Engineer: What is the target?

Analyst: It is a surface antigen domain-containing protein from Gallaecimonas, possibly just one domain of it. The binder is a nanobody of 123 residues.

Engineer: The target sequence is: MQPKTMTPQNQAICAQSLALTKALQRLASQGVQILAAETGNTRPVITVLRPGKKLACEAVSVSCRANGRLTNKKVARYGGCLVQWQEERA

The starting nanobody is: QVQLQESGGGLVQAGGSLRLSCAASERTFSNYNVGWFRQAPGREREFLAQINSSGTEEYYAESVKDRTTISRDNAKNTVYLEMNNLNADDTGIYFCAAGSSSYGLFPGDYDYWGQGTQVTVSS

In silico complex, binder last:
């Protein structure tokens, strides 16, 4: 039953796209500035400039270390997706 | 299928350091992101740190970021957690977990779990 282009990976990406589309539309309708969206992982990840009040209250703070630099991020669950944004120092 | 085994737990002195290892026999372990969680009695599992499969990105819970380091050695199929300046609130069972999710901050983001290793901090 598998079409030539419908591998398990492609099925996962297609399923993620529905959740991603709904989440993007809701965030956009709330006036949230969306910077990026991606699939390919277990669930979609949406990067925003600044969250709405509700997302900010539900977020978990995470520090990310890459290339010797430590940056702070906030991450929240939203509609089957993850929404992330960075916090500026100072 | 990945089978994980934590080691390095036990009794530690307050102000001391914790060094845990998470090892797997399956070579596919190097393809997974690995997280560390802990669970104090009567509480839910708490995210501590995650390292991506290549070891190029490390994520830390804010509450422990200043005293915690996660690292991995894919040649040895092992992930390590170091935590310094321990106190009584660090007592609990420490778990490693493997999964494919980016930002695996929640237990449900992981597919495979070790059995846990007890860490007890005394004064």
């Amino acid at each position: 039953m598998q079409p030539k282009t419908m591998t398990p990976q492609n099925q996962a990406i297609c399923a993620q796209s529905l959740a991603l589309t709904k989440a993007l539309q809701r965030l956009a309708s709330q006036g949230v500035q969306i910077l990026a969206a991606e699939t390919g992982n277990t669930r979609p990840v949406i990067t925003v400039l600044r969250p709405g009040k509700k997302l900010a209250c539900e977020a978990v703070s995470v520090s990310c270390r890459a290339n010797g630099r430590l940056t702070n991020k906030k991450v929240a669950r939203y509609g089957g997706c993850l929404v992330q944004w960075q916090e500026e120092r100072a | 299928q990945v089978q994980l085994q934590e080691s390095g737990g036990g009794l530690v002195q307050a102000g001391g350091s914790l060094r845990l290892s998470c090892a797997a026999s399956e070579r596919t372990f190097s393809n997974y992101n690995v997280g560390w969680f802990r669970q104090a009695p009567g509480r839910e599992r708490e995210f501590l740190a995650q390292i991506n499969s290549s070891g190029t990105e490390e994520y830390y819970a804010e509450s422990v970021k200043d005293r915690t380091t996660i690292s991995r050695d894919n040649a040895k199929n092992t992930v390590y957690l170091e935590m310094n300046n321990l106190n009584a609130d660090d007592t609990g069972i420490y778990f490693c977990a493997a999964g494919s999710s980016s930002y695996g901050l929640f237990p449900g983001d992981y597919d495979y779990w070790g059995q846990g290793t007890q860490v007890t901090v005394s004064s």

Where do they meet?

Analyst: The site spans target strands that include V60 to R65 and K73 to Q84, plus a loop carrying T42 and R43. Numbering runs sequentially along each chain, with no antibody scheme. Every structure here, and every gain, loss or tie, is a computational estimate rather than a measurement.

Binder E58 in CDR2 and Y60 in the framework form backbone hydrogen bonds with target R65 and S63, and E58 also makes a salt bridge with that arginine. The binder's CDR3 reaches the target loop and a patch containing V75, R77 and L82.

Engineer: Round one makes the substitutions F106I and D109N in CDR3. F106 rests against target R77, and D109 forms a salt bridge with target R43. What happens?

Analyst: The variant scores below the start, which remains the working design. No reliable binding pose emerges. Losing an aromatic ring or a negative charge could each matter, but their effects cannot be separated here.

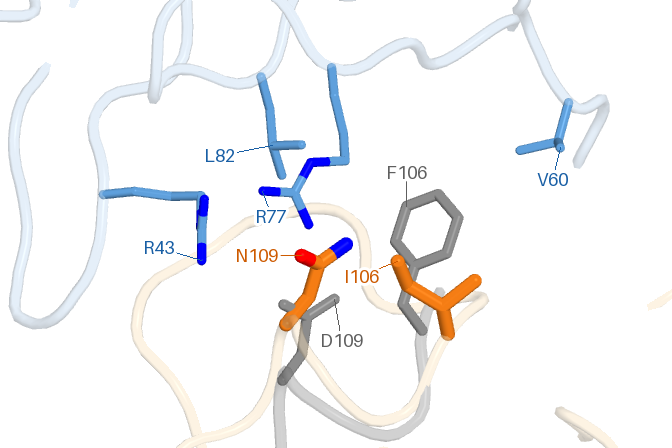
F106I and D109N are shown with target R43, V60, R77 and L82, with old side chains gray, new ones orange and target residues blue. Each close-up shows one of several predicted models, with close polar atoms joined by dashes; a bond that most other predictions lack is treated as absent in the text.

Engineer: Round two pairs L105Y with D109A. L105 lies against target V62 and V75, and D109 again has its bridge to target R43.

Analyst: This scores about level with the working design, so neither is kept. Y105 retains both valines and adds packing and a hydrogen bond with target K73, while A109 has no lasting contact. Binder Y103 loses its bond to K73 and its packing with target Q84, and binder E58 its packing with target R65. Gains and losses may cancel.

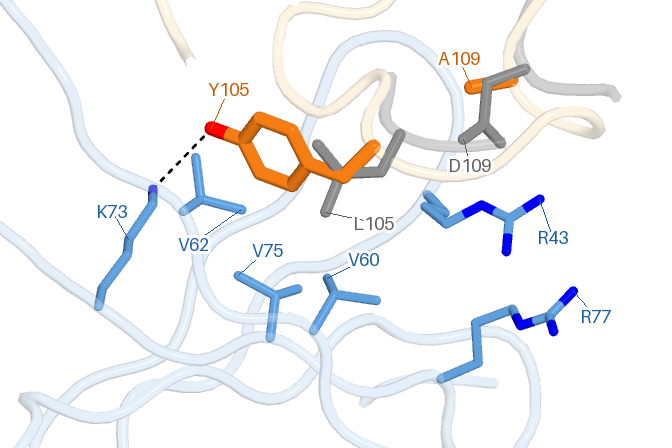
L105Y and D109A appear with target R43, V62, K73 and V75.

Engineer: Round three tries Y103Q and F106V. Y103 touches target V45, K73, L82 and Q84, hydrogen bonding to K73 and Q84. F106 leans on target R77.

Analyst: The result is expected to be a weaker binder and is dropped. Its placement is too uncertain to read contacts from. Removing both rings probably takes away useful nonpolar surface, though neither substitution can be singled out.

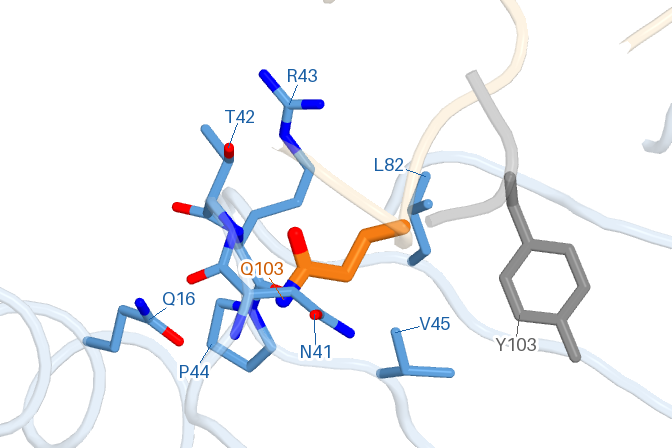
Y103Q, with the variant laid onto the earlier design's pose, is shown near target R43, V45 and L82.

Engineer: Round four combines T56N and D109E. T56, in CDR2, only grazes target R65, A66 and N67, while D109 pairs with target R43.

Analyst: It scores below the working design, without a dependable pose, and is set aside. Glutamate keeps the charge but is longer, so it may fit the arginine less well. T56N could equally be responsible.

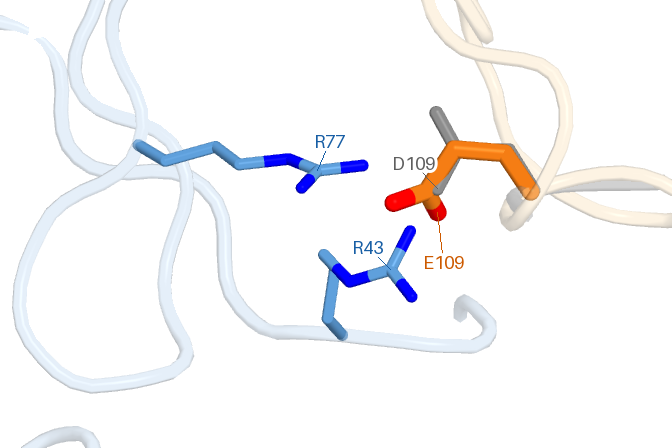
D109E, with the variant superimposed on the earlier design's pose, is shown with target R43 and R77.

Engineer: Round five is Y59W. This CDR2 tyrosine sits against target V62 and C64.

Analyst: Predicted binding is essentially unchanged, and tyrosine stays. Tryptophan keeps those contacts and reaches target K73, but binder Y103 loses its hydrogen bond to that lysine. There seems to be room for a larger ring, with no net benefit.

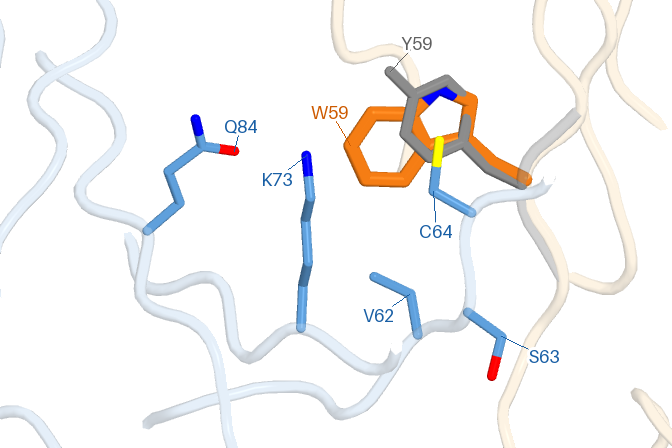
Y59W is drawn among target V62, S63, C64, K73 and Q84.

Engineer: Round six brings S101A and L105V. S101 hydrogen bonds to target T42, and L105 touches target V62 and V75.

Analyst: The pair scores above the start and becomes the working design. A101 only brushes target T42 and R43, while V105 keeps V75 and trades V62 for target V60. Binder S102 and Y103 gain backbone hydrogen bonds to R43, and binder F106 now meets target A76. Smaller side chains may let CDR3 settle more snugly, although the credit belongs to the pair.

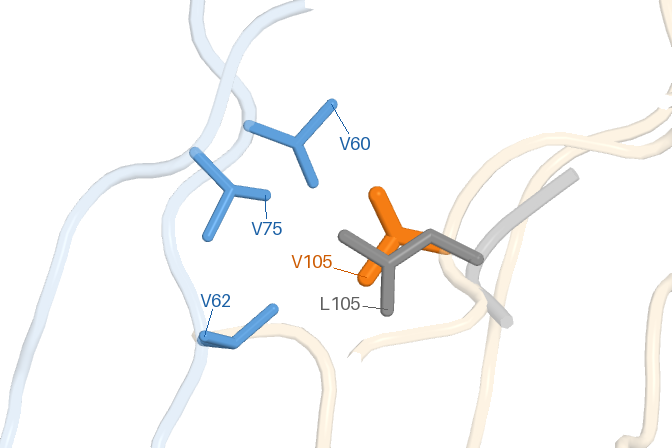
L105V is shown beside target V60, V62 and V75.

Engineer: Round seven tests S102H. The serine has that new backbone hydrogen bond to target R43.

Analyst: A weaker binder is expected, so serine stays. H102 makes only slight contact with target L82, and both it and binder Y103 lose their backbone bonds to R43. The bulky ring plausibly shifts this stretch away from the target loop.

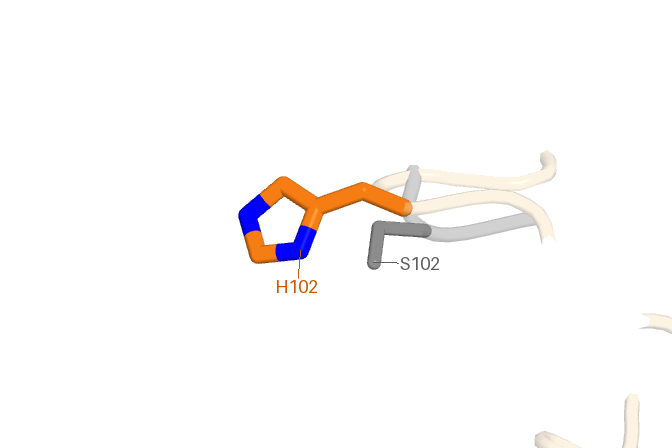
S102H is shown with no target residue close enough to be drawn.

Engineer: Round eight is F106L. In the working design, the ring lies against target V60, V75, A76 and R77.

Analyst: Leucine scores far below phenylalanine and is rejected. The complex has no trustworthy pose. Leucine is hydrophobic too, so that alone appears insufficient. A broad, flat ring may be needed to cover the valines and lie along the arginine.

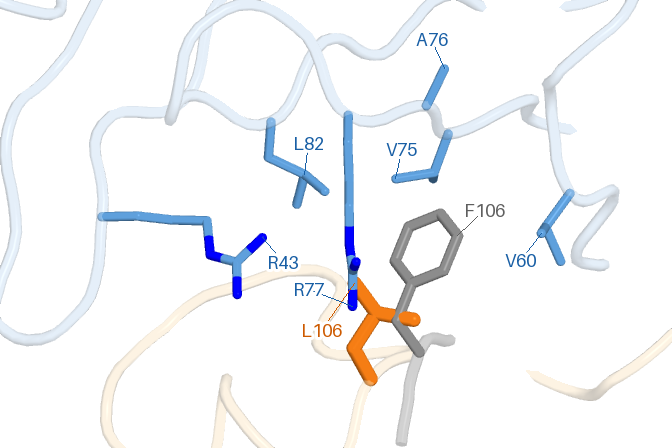
F106L appears with target V60, V75, A76 and R77.

Engineer: Round nine makes E57D in CDR2, where the glutamate just skims target R65 and A66.

Analyst: That scores below the working design and is not carried forward. Aspartate skims the same residues, and binder Y60 even gains packing with target R65. The contacts do not explain the drop.

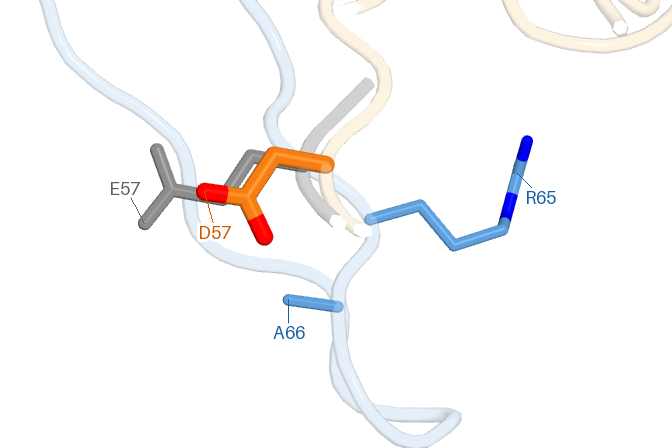
E57D is shown next to target R65 and A66.

Engineer: Round ten is F106P, replacing the ring that covers target V60, V75, A76 and R77.

Analyst: It is expected to be a far weaker binder, so phenylalanine remains. No convincing pose is found. Proline offers much less surface and restricts the backbone, which may also distort CDR3.

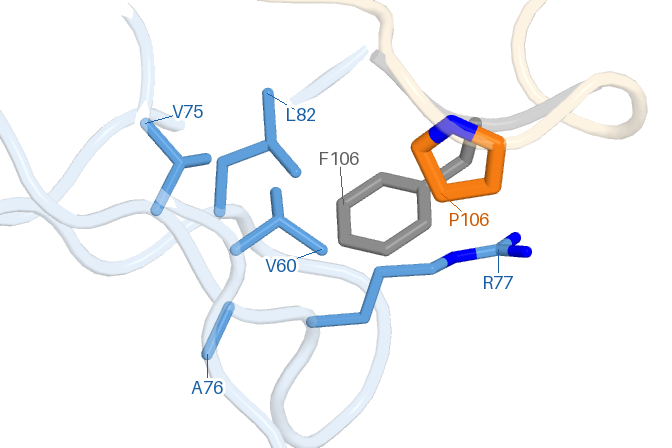
F106P is drawn with target V60, V75, A76, R77 and L82.

Engineer: Round eleven tries F106E, at that same ring beside target R77 and the valines.

Analyst: Glutamate scores far below the working design and is discarded, with the pose again unresolved. An acid could in principle pair with arginine, but much of this patch is nonpolar. Burying a charge there while losing the ring is probably costly.

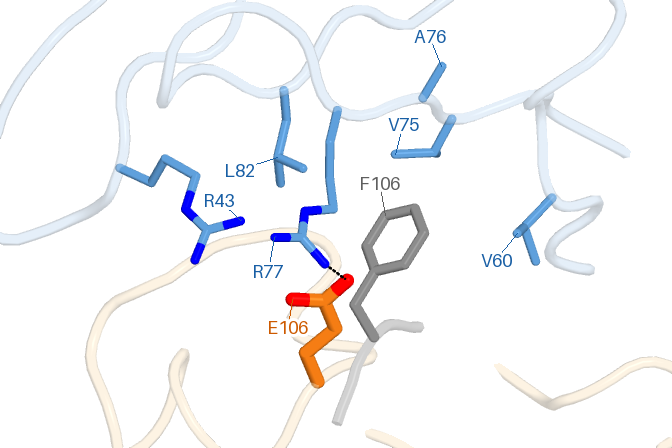
F106E is shown with target R43, V60, V75 and R77.

Engineer: Round twelve joins Y103I and F106Y. Y103 touches target K73, L82 and Q84, with a hydrogen bond to K73 and a backbone bond to target R43. F106 still covers target V60, V75, A76 and R77.

Analyst: This is expected to be a stronger binder, and both substitutions enter the working design. I103 gives up the tyrosine's contacts and nestles against V75, while Y106 touches V60, R77 and L82. Binder D109 gains a backbone hydrogen bond to target T42, and binder S102 loses its bond to R43. Keeping a ring at 106 with a compact hydrophobic neighbor may suit the patch, but neither change is tested alone.

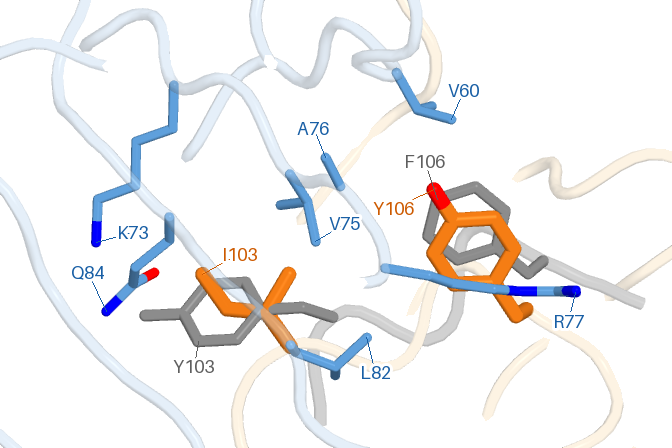
Y103I and F106Y appear among target V60, K73, V75, R77, L82 and Q84.

Engineer: Round thirteen is G99S. This CDR3 glycine has no persistent contact with the target.

Analyst: Serine scores below glycine, which is retained. It adds only a glancing contact with target T42. That does not account for the loss, though glycine may allow a backbone shape that CDR3 needs.

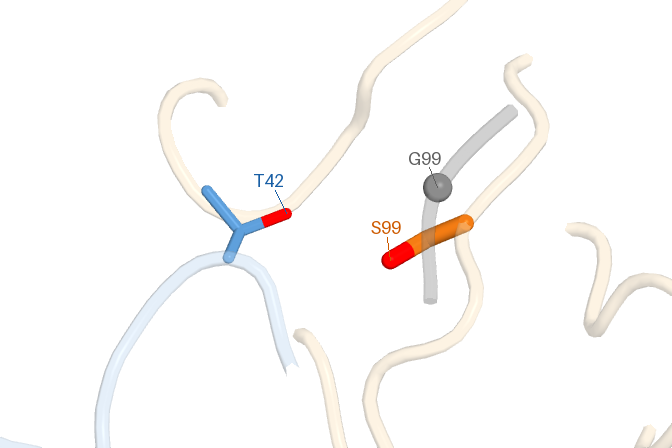
G99S is shown near target T42.

Engineer: Round fourteen makes D111S, at a CDR3 position in faint contact with target T42.

Analyst: The two score about the same, and the working design keeps aspartate. Serine is just as marginal at T42, while binder S102 picks up a hydrogen bond to target E38. The charge at this peripheral position seems to matter little.

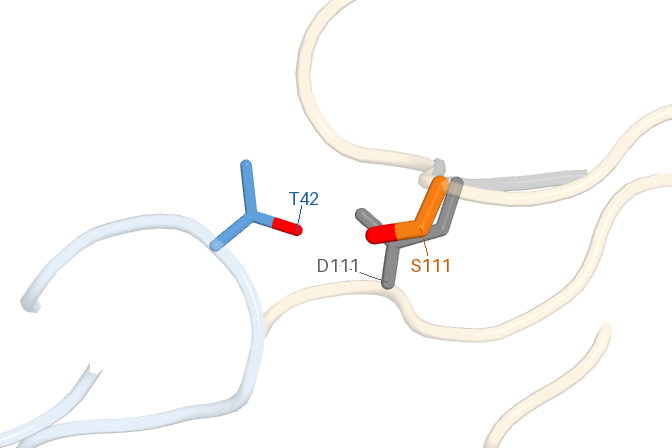
D111S is drawn beside target T42.

Engineer: Round fifteen is D109T. The aspartate has its salt bridge with target R43 and a backbone hydrogen bond to target T42.

Analyst: The variant is expected to be a weaker binder and is left behind. Threonine only grazes those residues, and new packing between binder S100 and target N41 does not appear to compensate. This lone substitution suggests the salt bridge is useful. The tie in round two may reflect L105Y offsetting its loss.

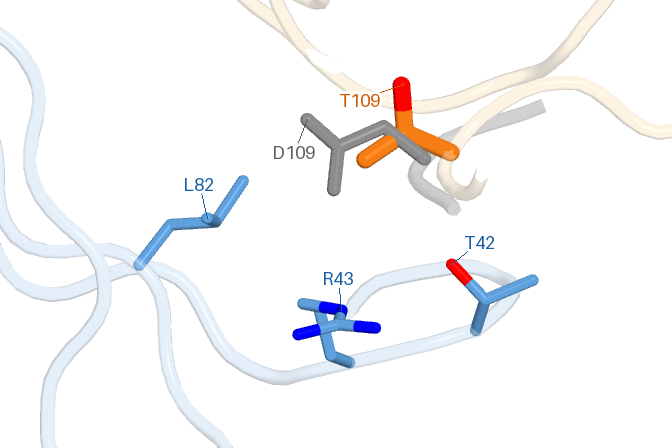
D109T is shown with target T42, R43 and L82.

Engineer: Round sixteen tries S102D. By now the serine lightly touches target E38, N41 and V45.

Analyst: Aspartate scores above serine and joins the working design. Binder D102 and I103 form backbone hydrogen bonds to target R43, binder S100 forms one to target N41, and binder K65 bonds to target N72. In exchange, I103 leaves target V75, binder Y106 leaves target L82, and binder D109 loses its bond to target T42. A small acidic residue may help seat the backbone beside the positive R43, although D102 shows no salt bridge of its own.

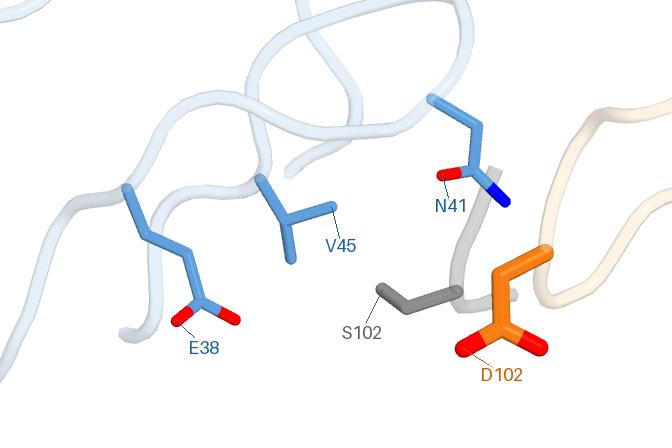
S102D appears with target E38, N41 and V45.

Engineer: Which design comes out best overall?

Analyst: The one carrying S101A, S102D, Y103I, L105V and F106Y. It scores far above the start, and its interface is predicted with confidence. Its sequence is: QVQLQESGGGLVQAGGSLRLSCAASERTFSNYNVGWFRQAPGREREFLAQINSSGTEEYYAESVKDRTTISRDNAKNTVYLEMNNLNADDTGIYFCAAGSADIGVYPGDYDYWGQGTQVTVSS

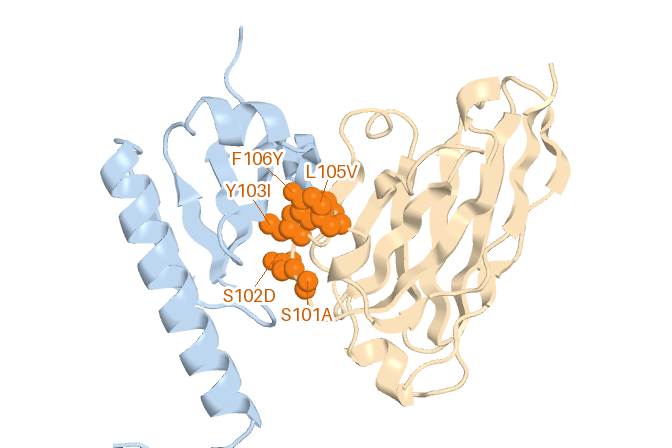
The whole final complex shows the target in pale blue and the binder in pale orange, with side chains that differ from the start as orange spheres.

Engineer: What does this target want from a binder?

Analyst: The predictions favor keeping the backbone pairing of binder E58, Y60 and E62 with target R65, S63 and S61, along with the E58 salt bridge. Beside it, either tyrosine or tryptophan suits binder position 59.

On the hydrophobic patch, they favor an aromatic ring at binder position 106, where the final tyrosine contacts target V60 and R77 and hydrogen bonds to the backbone of R77. Compact nonpolar residues accompany it, with binder V105 against target V60 and V75, and binder I103 against target L82.

At the target loop, they favor backbone hydrogen bonds from binder positions 100, 102 and 103 to N41 and R43, with aspartate at 102 and another at 109 for the salt bridge to R43.

Above all, they argue against a nonaromatic residue at binder position 106. Histidine at 102, threonine at 109, serine at 99 and aspartate at 57 are also best avoided, even though the last two sit where the binder hardly meets the target.